Scientist: The target is a DUF732 domain-containing protein from Mycobacterium talmoniae: MRLANLLAPLVGLGVTLASPAHATGPTDTEFLHTLDQAQITYTSPDAAISYAQRVCQALDDDKPDKDILSLMISDNPTLLEWQAGAFLGASVAAYCPQHNR

The starting nanobody is: QVQLQESGGGLVQAGGSLRLSCAASGRTRFIYASGWYRQAPGKERELVATITGLGRTEYADSVRGRFTIARDNAKNTVYLQMNSLNPEDTAVYYCNAVAFPYGSADTTDYWGQGTQVTVSS

Backbone model:
């Protein structure tokens, strides 16, 4: 059951929420490298990046960090609390640096 | 990138109470755990209590039931309430925060300057 990841993609019934082909840039490479260092598993790079963008949206919506971390762990029950923190930090650094506070 | 400032130490008689505070400033969003350590003369620094971002706490056996760690997220401040103090609690108490610096999976420990707690008989 190692297929549970941070990457609970929103695939709706009859609709696939596929991003356009996303060219992996230096920012994406740094983000994925950070996840690998934290031993965070993901289904695919695109899924990890999509989840990071959803984290950024939650921060834009003023969702408390505690709630975001709780949701990550609920979505990915094997995720340790420090790994959820690492994912939050990497997401902010890569995709929403205005939330680096 | 995180600064920690302890306060609340001092001299107290055995059986008394103190409350230590640790105010964090700087880039505090990425602190995932905070804690208190102490170091008595001639001894190694030892863990006293920790608290995580989700509120999970752990205590050293020597302080369990007497000390309480708490966090006020609005103030970015961690407290250590110390009750039923005895002379063996005499030490310099250090605040610690463990954070993921901007864009890193490697944790970094931040430490305060320490605050003296002296418990007289």
């Amino acid at each position: 059951m190692r297929l549970a990841n941070l990457l609970a993609p929103l695939v709706g019934l009859g609709v696939t929420l596929a991003s356009p082909a996303h060219a992996t840039g230096p920012t994406d490479t740094e983000f994925l490298h950070t996840l690998d260092q934290a031993q965070i598993t993901y289904t695919s790079p695109d899924a990890a990046i999509s989840y990071a963008q959803r984290v950024c949206q939650a921060l834009d919506d003023d969702k408390p960090d505690k709630d975001i971390l709780s949701l990550m762990i609920s979505d990915n029950p094997t995720l340790l609390e420090w790994q959820a923190g690492a994912f939050l930090g990497a997401s902010v650094a890569a995709y929403c640096p205005q939330h680096n506070r | 990138q995180v600064q920690l400032q302890e306060s609340g130490g001092g001299l107290v008689q055995a059986g008394g109470s103190l409350r230590l505070s640790c105010a964090a400033s700087g880039r505090t969003r990425f602190i995932y755990a905070s804690g208190w350590y102490r170091q008595a003369p001639g001894k190694e620094r030892e863990l006293v209590a920790t608290i995580t971002g989700l509120g999970r706490t752990e205590y050293a056996d020597s302080v369990r039931g007497r000390f309480t760690i708490a966090r006020d997220n609005a103030k970015n401040t961690v407290y250590l309430q110390m009750n039923s103090l005895n002379p063996e609690d005499t030490a310099v108490y250090y605040c610690n925060a463990v954070a993921f610096p901007y864009g890193s999976a490697d944790t970094t420990d931040y430490w305060g300057q320490g605050t003296q707690v002296t418990v007289s008989s």

How does it sit?

Colleague: Numbering each chain sequentially, CDR1 meets target Asp65, Trp82, Gly89, Val92 and the tail, His99 to Arg101. CDR2 surrounds target Glu81, while CDR3 reaches helices bearing target Thr34, Gln37 and Ala86. Both the structures and the effects on binding are computational predictions, not experimental measurements.

Scientist: What happens with Thr52 to Asp and Arg56 to Asn in CDR2?

Colleague: The pair is expected to reduce affinity. Thr52 hydrogen-bonds to target Glu81 and Arg56 forms a salt bridge with it, whereas the variant cannot be placed reliably. Adding negative charge and removing positive charge probably suits that glutamate poorly.

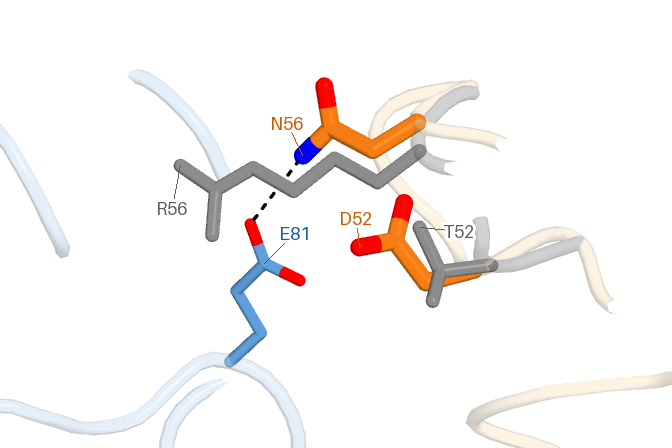
Thr52 to Asp and Arg56 to Asn beside target Glu81, with old side chains gray, new ones orange and target residues blue. Only one of the repeated predictions is pictured each time, with dashes for its possible hydrogen bonds; the text goes by what most predictions agree on, which may be fewer bonds.

Scientist: And Gly26 to Asp in CDR1, with Leu54 to Ser in CDR2?

Colleague: This variant is computed to be unfavorable, its pose uncertain. Gly26 only grazes target Arg101, but Leu54 rests against target Lys66 and Glu81. Serine may sacrifice that packing, though either mutation could be responsible.

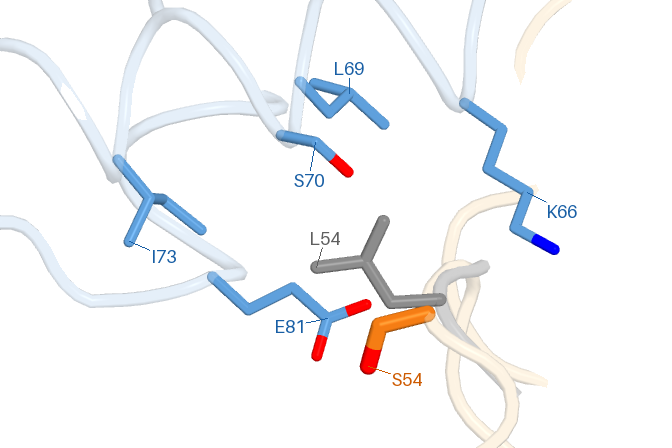
Leu54 to Ser, overlaid on the earlier pose near target Lys66 and Glu81.

Scientist: What about Gly53 to Tyr in CDR2?

Colleague: Predicted affinity is essentially unchanged, so the starting design stays. A backbone hydrogen bond to target Glu81 gives way to packing against target Asp65, Lys66 and Leu69, perhaps an even trade.

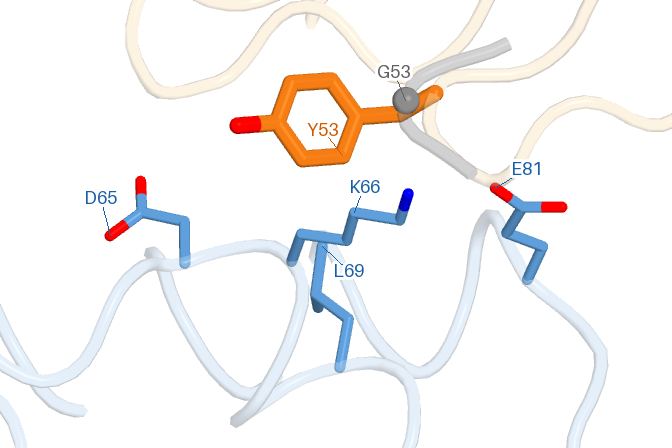
Gly53 to Tyr among target Asp65, Lys66, Leu69 and Glu81.

Scientist: And Gly53 to Lys?

Colleague: Lysine is expected to enhance affinity, giving the best design so far. It trades that backbone bond for a salt bridge to target Asp65, and both it and binder Leu54 contact target Leu69. Tyrosine also brings those Leu69 contacts, suggesting that charge makes the difference.

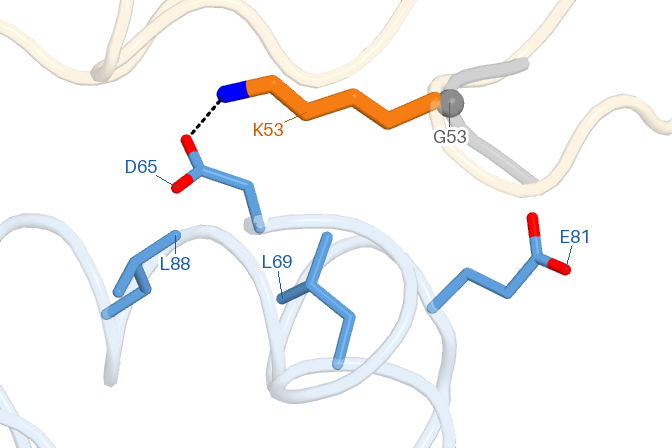
Gly53 to Lys near target Asp65, Leu69 and Glu81.

Scientist: Building on that, what does Tyr102 to Ser in CDR3 do?

Colleague: It is computed to be favorable and is kept. Packing against target Ala93 is replaced by a hydrogen bond to target Asn100. Binder Arg27 also gains a hydrogen bond to Asn100 and contact with target Arg101, so the smaller residue may let the tail settle closer.

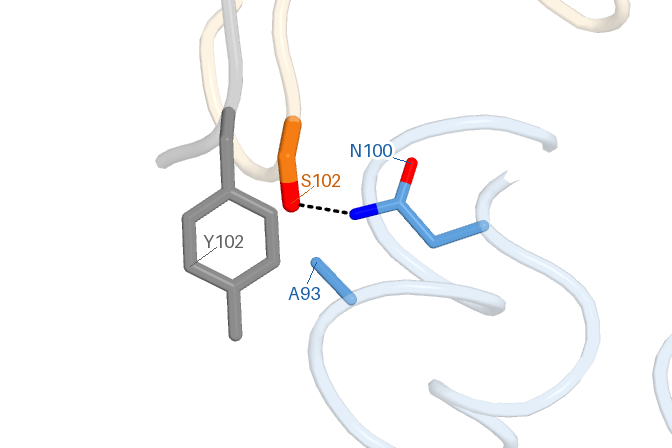
Tyr102 to Ser with target Ala93 and Asn100.

Scientist: How about Tyr32 to Lys with Ala33 to Ser in CDR1?

Colleague: Together they are expected to enhance affinity greatly, and both join the best design so far. Tyr32 touches target Glu81 and Trp82, Lys32 only Trp82, and position 33 makes no lasting contact either way. The backbones of binder Lys53 and Ala105 gain hydrogen bonds to target Glu81 and Gln37 respectively, while Lys53 loses its salt bridge. Neither mutation can be credited alone.

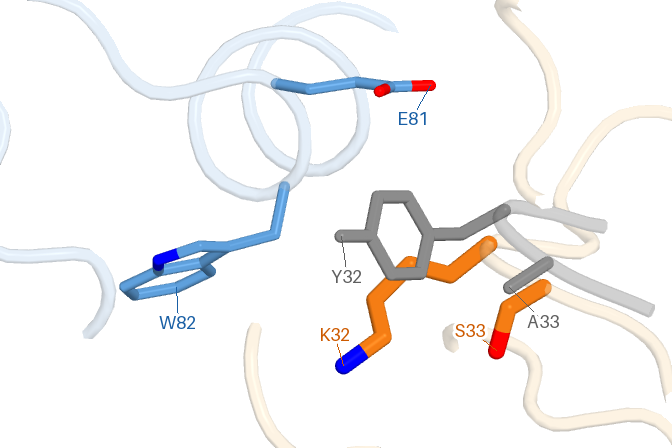
Tyr32 to Lys and Ala33 to Ser with target Glu81 and Trp82.

Scientist: Then Gly26 to Thr with Lys32 to Trp?

Colleague: That is computed to be strongly unfavorable. Thr26 loses glycine's faint contact, while Trp32 spreads beyond target Trp82 onto Glu81 and Gly85. Binder Lys53 regains its salt bridge, but backbone bonds to target Glu81 and Gln37 disappear, suggesting that added bulk displaces the loops.

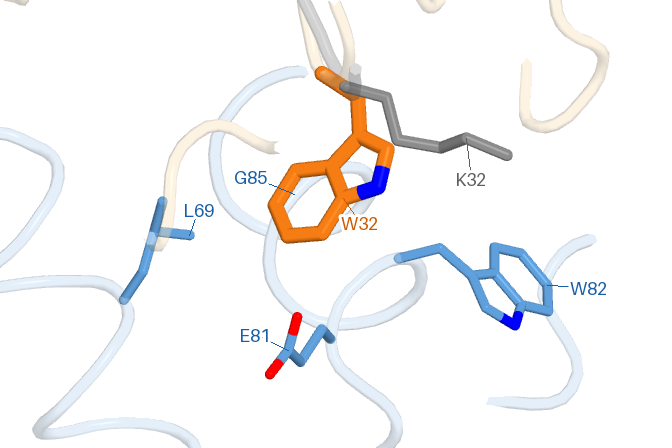
Lys32 to Trp near target Glu81, Trp82 and Gly85.

Scientist: What of Arg27 to Trp and Arg29 to Ser in CDR1?

Colleague: They are expected to reduce affinity sharply, and no dependable pose emerges. Both arginines hydrogen-bond to the target's tail, and Arg29 pairs with target Asp65. Replacing them probably loosens this polar anchor.

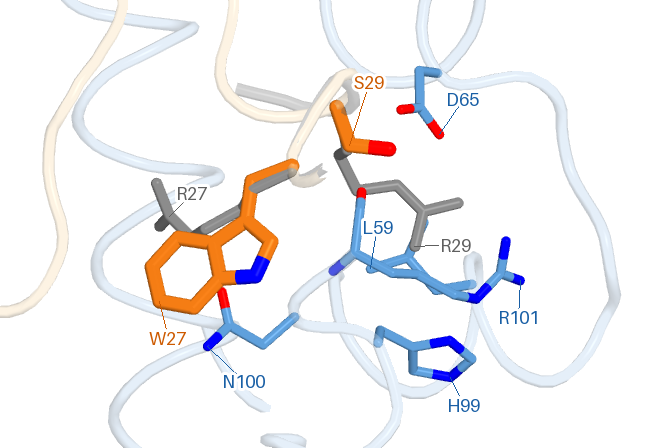
Arg27 to Trp and Arg29 to Ser, overlaid on the earlier pose near target Asp65, His99, Asn100 and Arg101.

Scientist: And Arg27 to His alone?

Colleague: Histidine is computed to be highly unfavorable. Arginine lies along target Asn100 and Arg101, hydrogen-bonding to the former; histidine only brushes them, presumably lacking the reach.

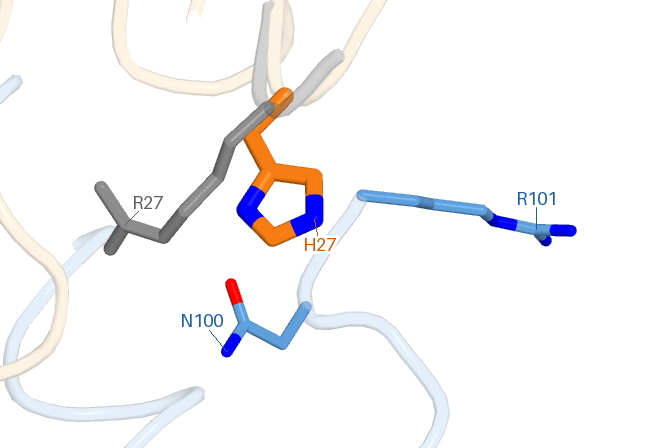
Arg27 to His beside target Asn100 and Arg101.

Scientist: What about Leu54 to Arg, with Ser104 to Asn in CDR3?

Colleague: The combination is expected to reduce affinity greatly. Leu54 nestles against target Lys66, Leu69 and Glu81, while Ser104 skims target Thr34 and Gln37. The variant's placement is unresolved; positive charge near Lys66 may hurt, but the mutations aren't separated.

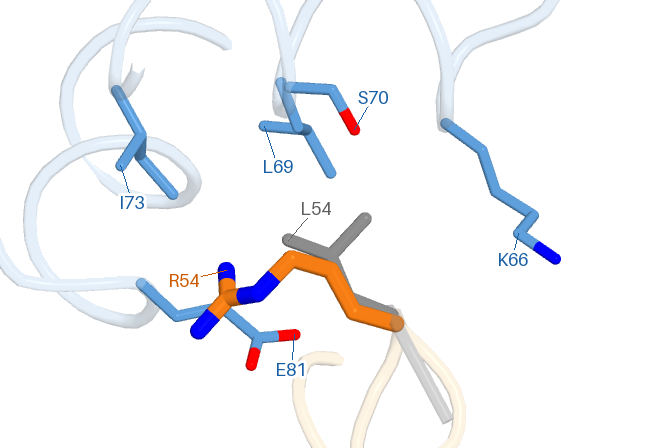
Leu54 to Arg, overlaid on the earlier pose near target Lys66, Leu69 and Glu81.

Scientist: And Lys32 to Leu, with Ala105 to Pro in CDR3?

Colleague: This pair is computed to be very unfavorable. Leu32 still touches target Trp82. Pro105 shifts packing from target Ala38 to Thr34 and loses the backbone bond to target Gln37, while binder Gly103 loses its own to Thr34. Proline's rigidity and missing amide hydrogen could contribute.

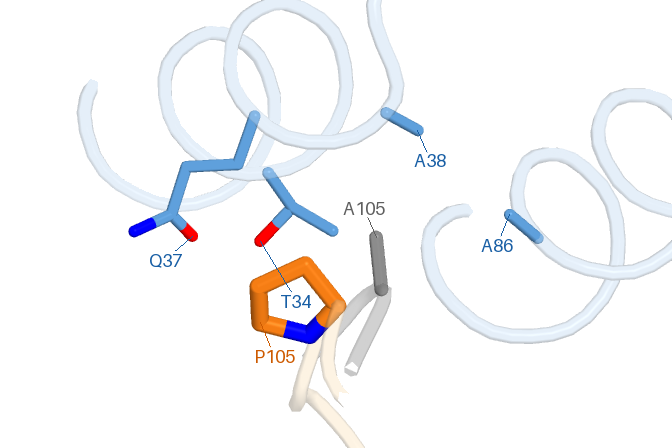
Ala105 to Pro near target Thr34, Gln37 and Ala38.

Scientist: How does Leu54 to Lys fare?

Colleague: It is expected to reduce affinity substantially, leaving no trustworthy pose. Leucine's spot between target Lys66 and Leu69 seems to prefer a hydrophobic side chain to a positive one.

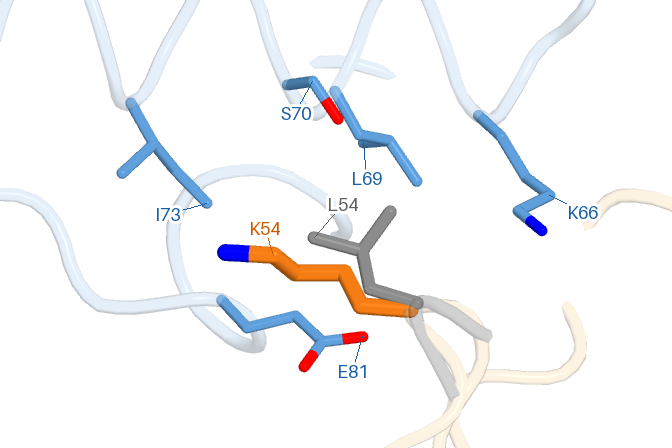
Leu54 to Lys, overlaid on the earlier pose near target Lys66 and Leu69.

Scientist: And Ala105 to Gly?

Colleague: Glycine is computed to be strongly unfavorable, with the binding arrangement unclear. Alanine fits against target Gln37 and Ala38; removing its methyl probably costs packing and loosens the backbone that bonds to Gln37.

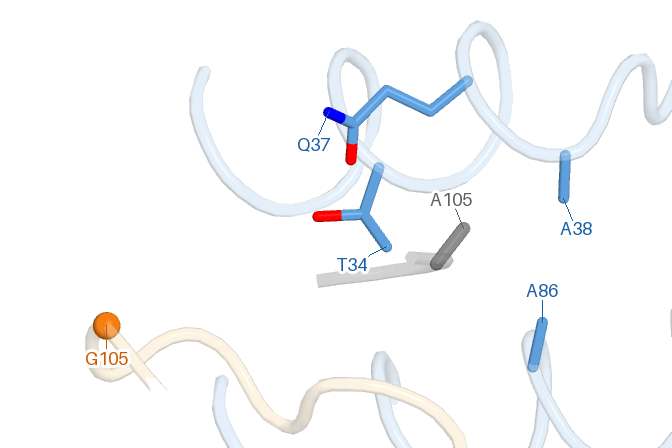
Ala105 to Gly, overlaid on the earlier pose near target Gln37 and Ala38.

Scientist: What does Arg27 to Phe do?

Colleague: A large reduction in affinity is expected. The ring keeps contact with target Arg101 but loses target Asn100, and binder Arg56 and Ala105 lose their bonds to target Glu81 and Gln37. Regained bonds from binder Lys53 and Ser102 apparently cannot compensate.

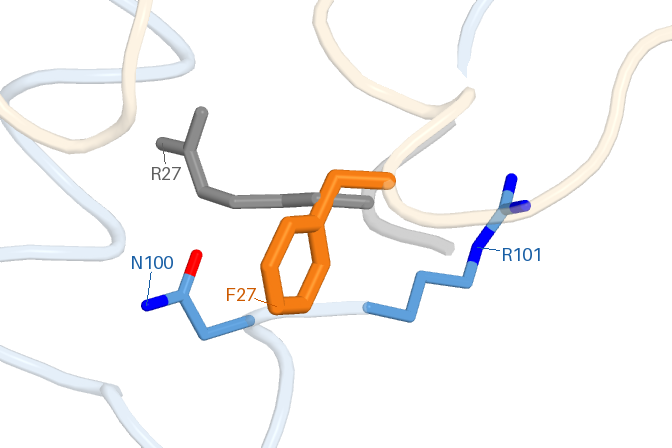
Arg27 to Phe beside target Asn100 and Arg101.

Scientist: And Phe30 to Trp in CDR1?

Colleague: That is computed to be highly unfavorable. Both rings cover target Leu88, Gly89, Val92 and Asn100, and tryptophan adds a hydrogen bond to Asn100. Yet binder Lys32, Leu54 and Ala105 each lose an interaction, suggesting that the larger ring shifts the interface.

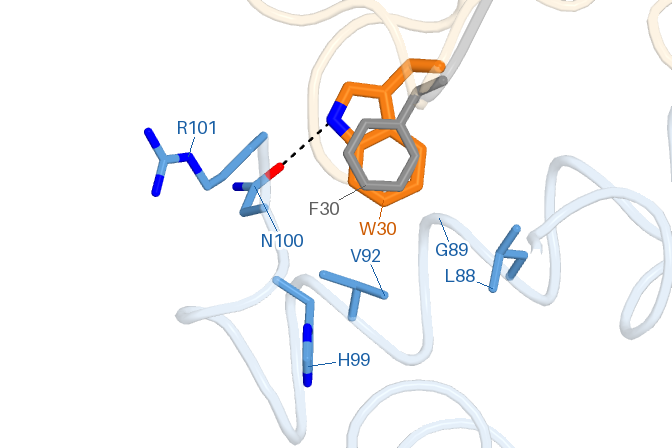
Phe30 to Trp among target Leu88, Gly89, Val92 and Asn100.

Scientist: What about Leu54 to Trp?

Colleague: It is expected to reduce affinity sharply. No convincing pose appears, perhaps because tryptophan overfills leucine's space against target Lys66, Leu69 and Glu81.

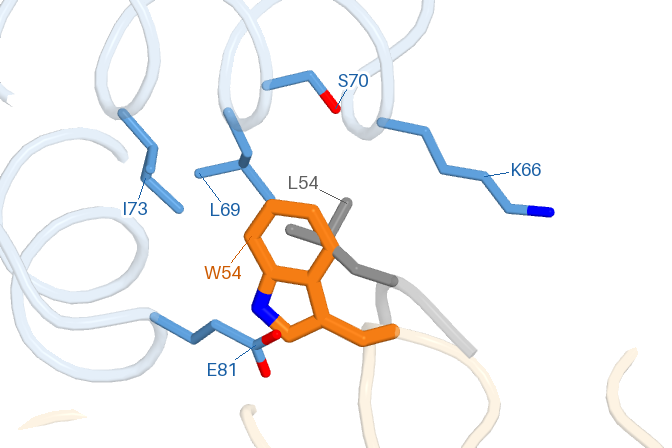
Leu54 to Trp, overlaid on the earlier pose near target Lys66, Leu69 and Glu81.

Scientist: And Lys32 to Val?

Colleague: Valine is computed to be unfavorable. It gives up target Trp82 and merely grazes target Glu81 and Gly85. Lysine's length, its charge near Glu81, or both may matter.

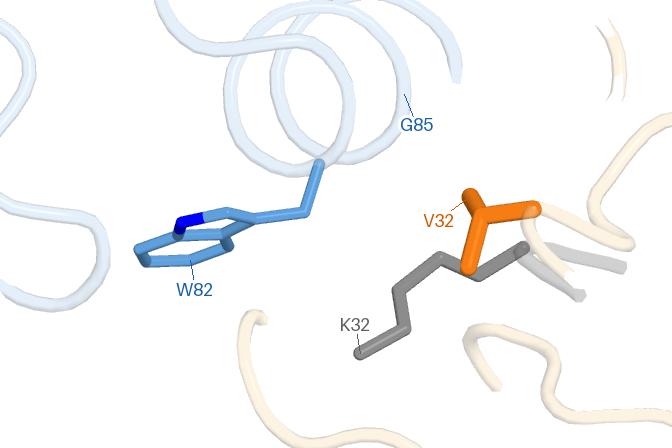
Lys32 to Val near target Trp82 and Gly85.

Scientist: What happens with Ser33 to Leu in CDR1 and Pro101 to Arg in CDR3?

Colleague: They are expected to enhance affinity, and both are kept. Neither binder position touches the target consistently before or after, so the contacts don't explain the gain.

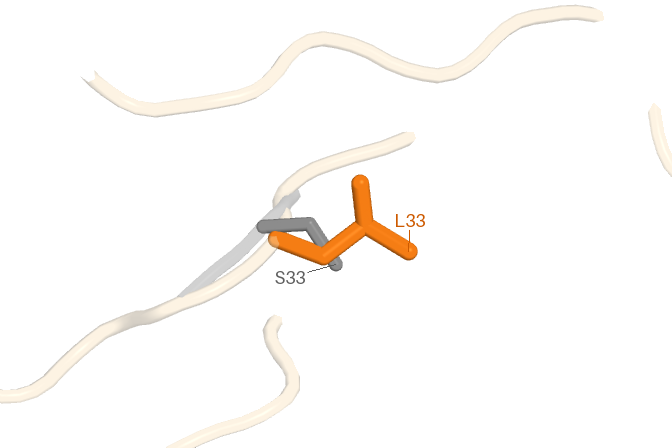
Ser33 to Leu, with no target residue close enough to draw.

Scientist: Which design is best overall?

Colleague: That variant, with predicted affinity far above the start. It carries Tyr32 to Lys, Ala33 to Leu, Gly53 to Lys, Pro101 to Arg and Tyr102 to Ser: QVQLQESGGGLVQAGGSLRLSCAASGRTRFIKLSGWYRQAPGKERELVATITKLGRTEYADSVRGRFTIARDNAKNTVYLQMNSLNPEDTAVYYCNAVAFRSGSADTTDYWGQGTQVTVSS

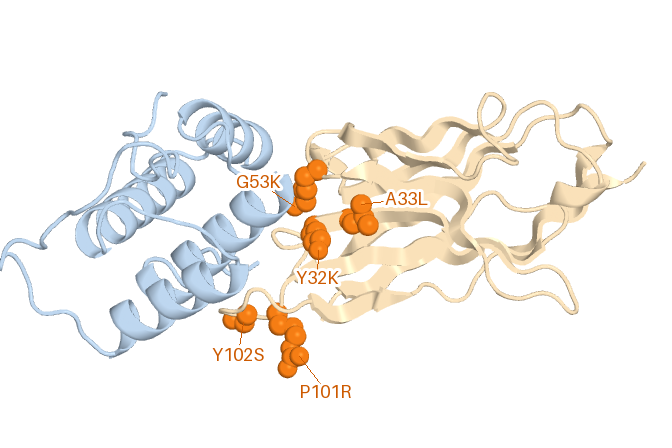
The final complex, with the target pale blue, the binder pale orange and side chains differing from the start as orange spheres.

Scientist: So what does this target want from a binder?

Colleague: The predictions favor hydrogen-bond donors and positive charge around target Glu81, supplied by binder Thr52, Arg56 and the backbones of Lys53 and Leu54. They favor long, polar arginines at binder positions 27 and 29 for the target's tail and Asp65, lysines at 32 and 53, and a small serine at 102. Packing comes from binder Phe30, Leu54, Phe100 and Ala105, while the Gly103 and Ala105 backbones hold target Thr34 and Gln37.

They argue against making CDR2 more acidic near target Glu81, and against rings at binder position 27, tryptophan at 30, positive charge or extra bulk at 54, and glycine or probably proline at 105. An added contact seems worth little if it unsettles the other loops.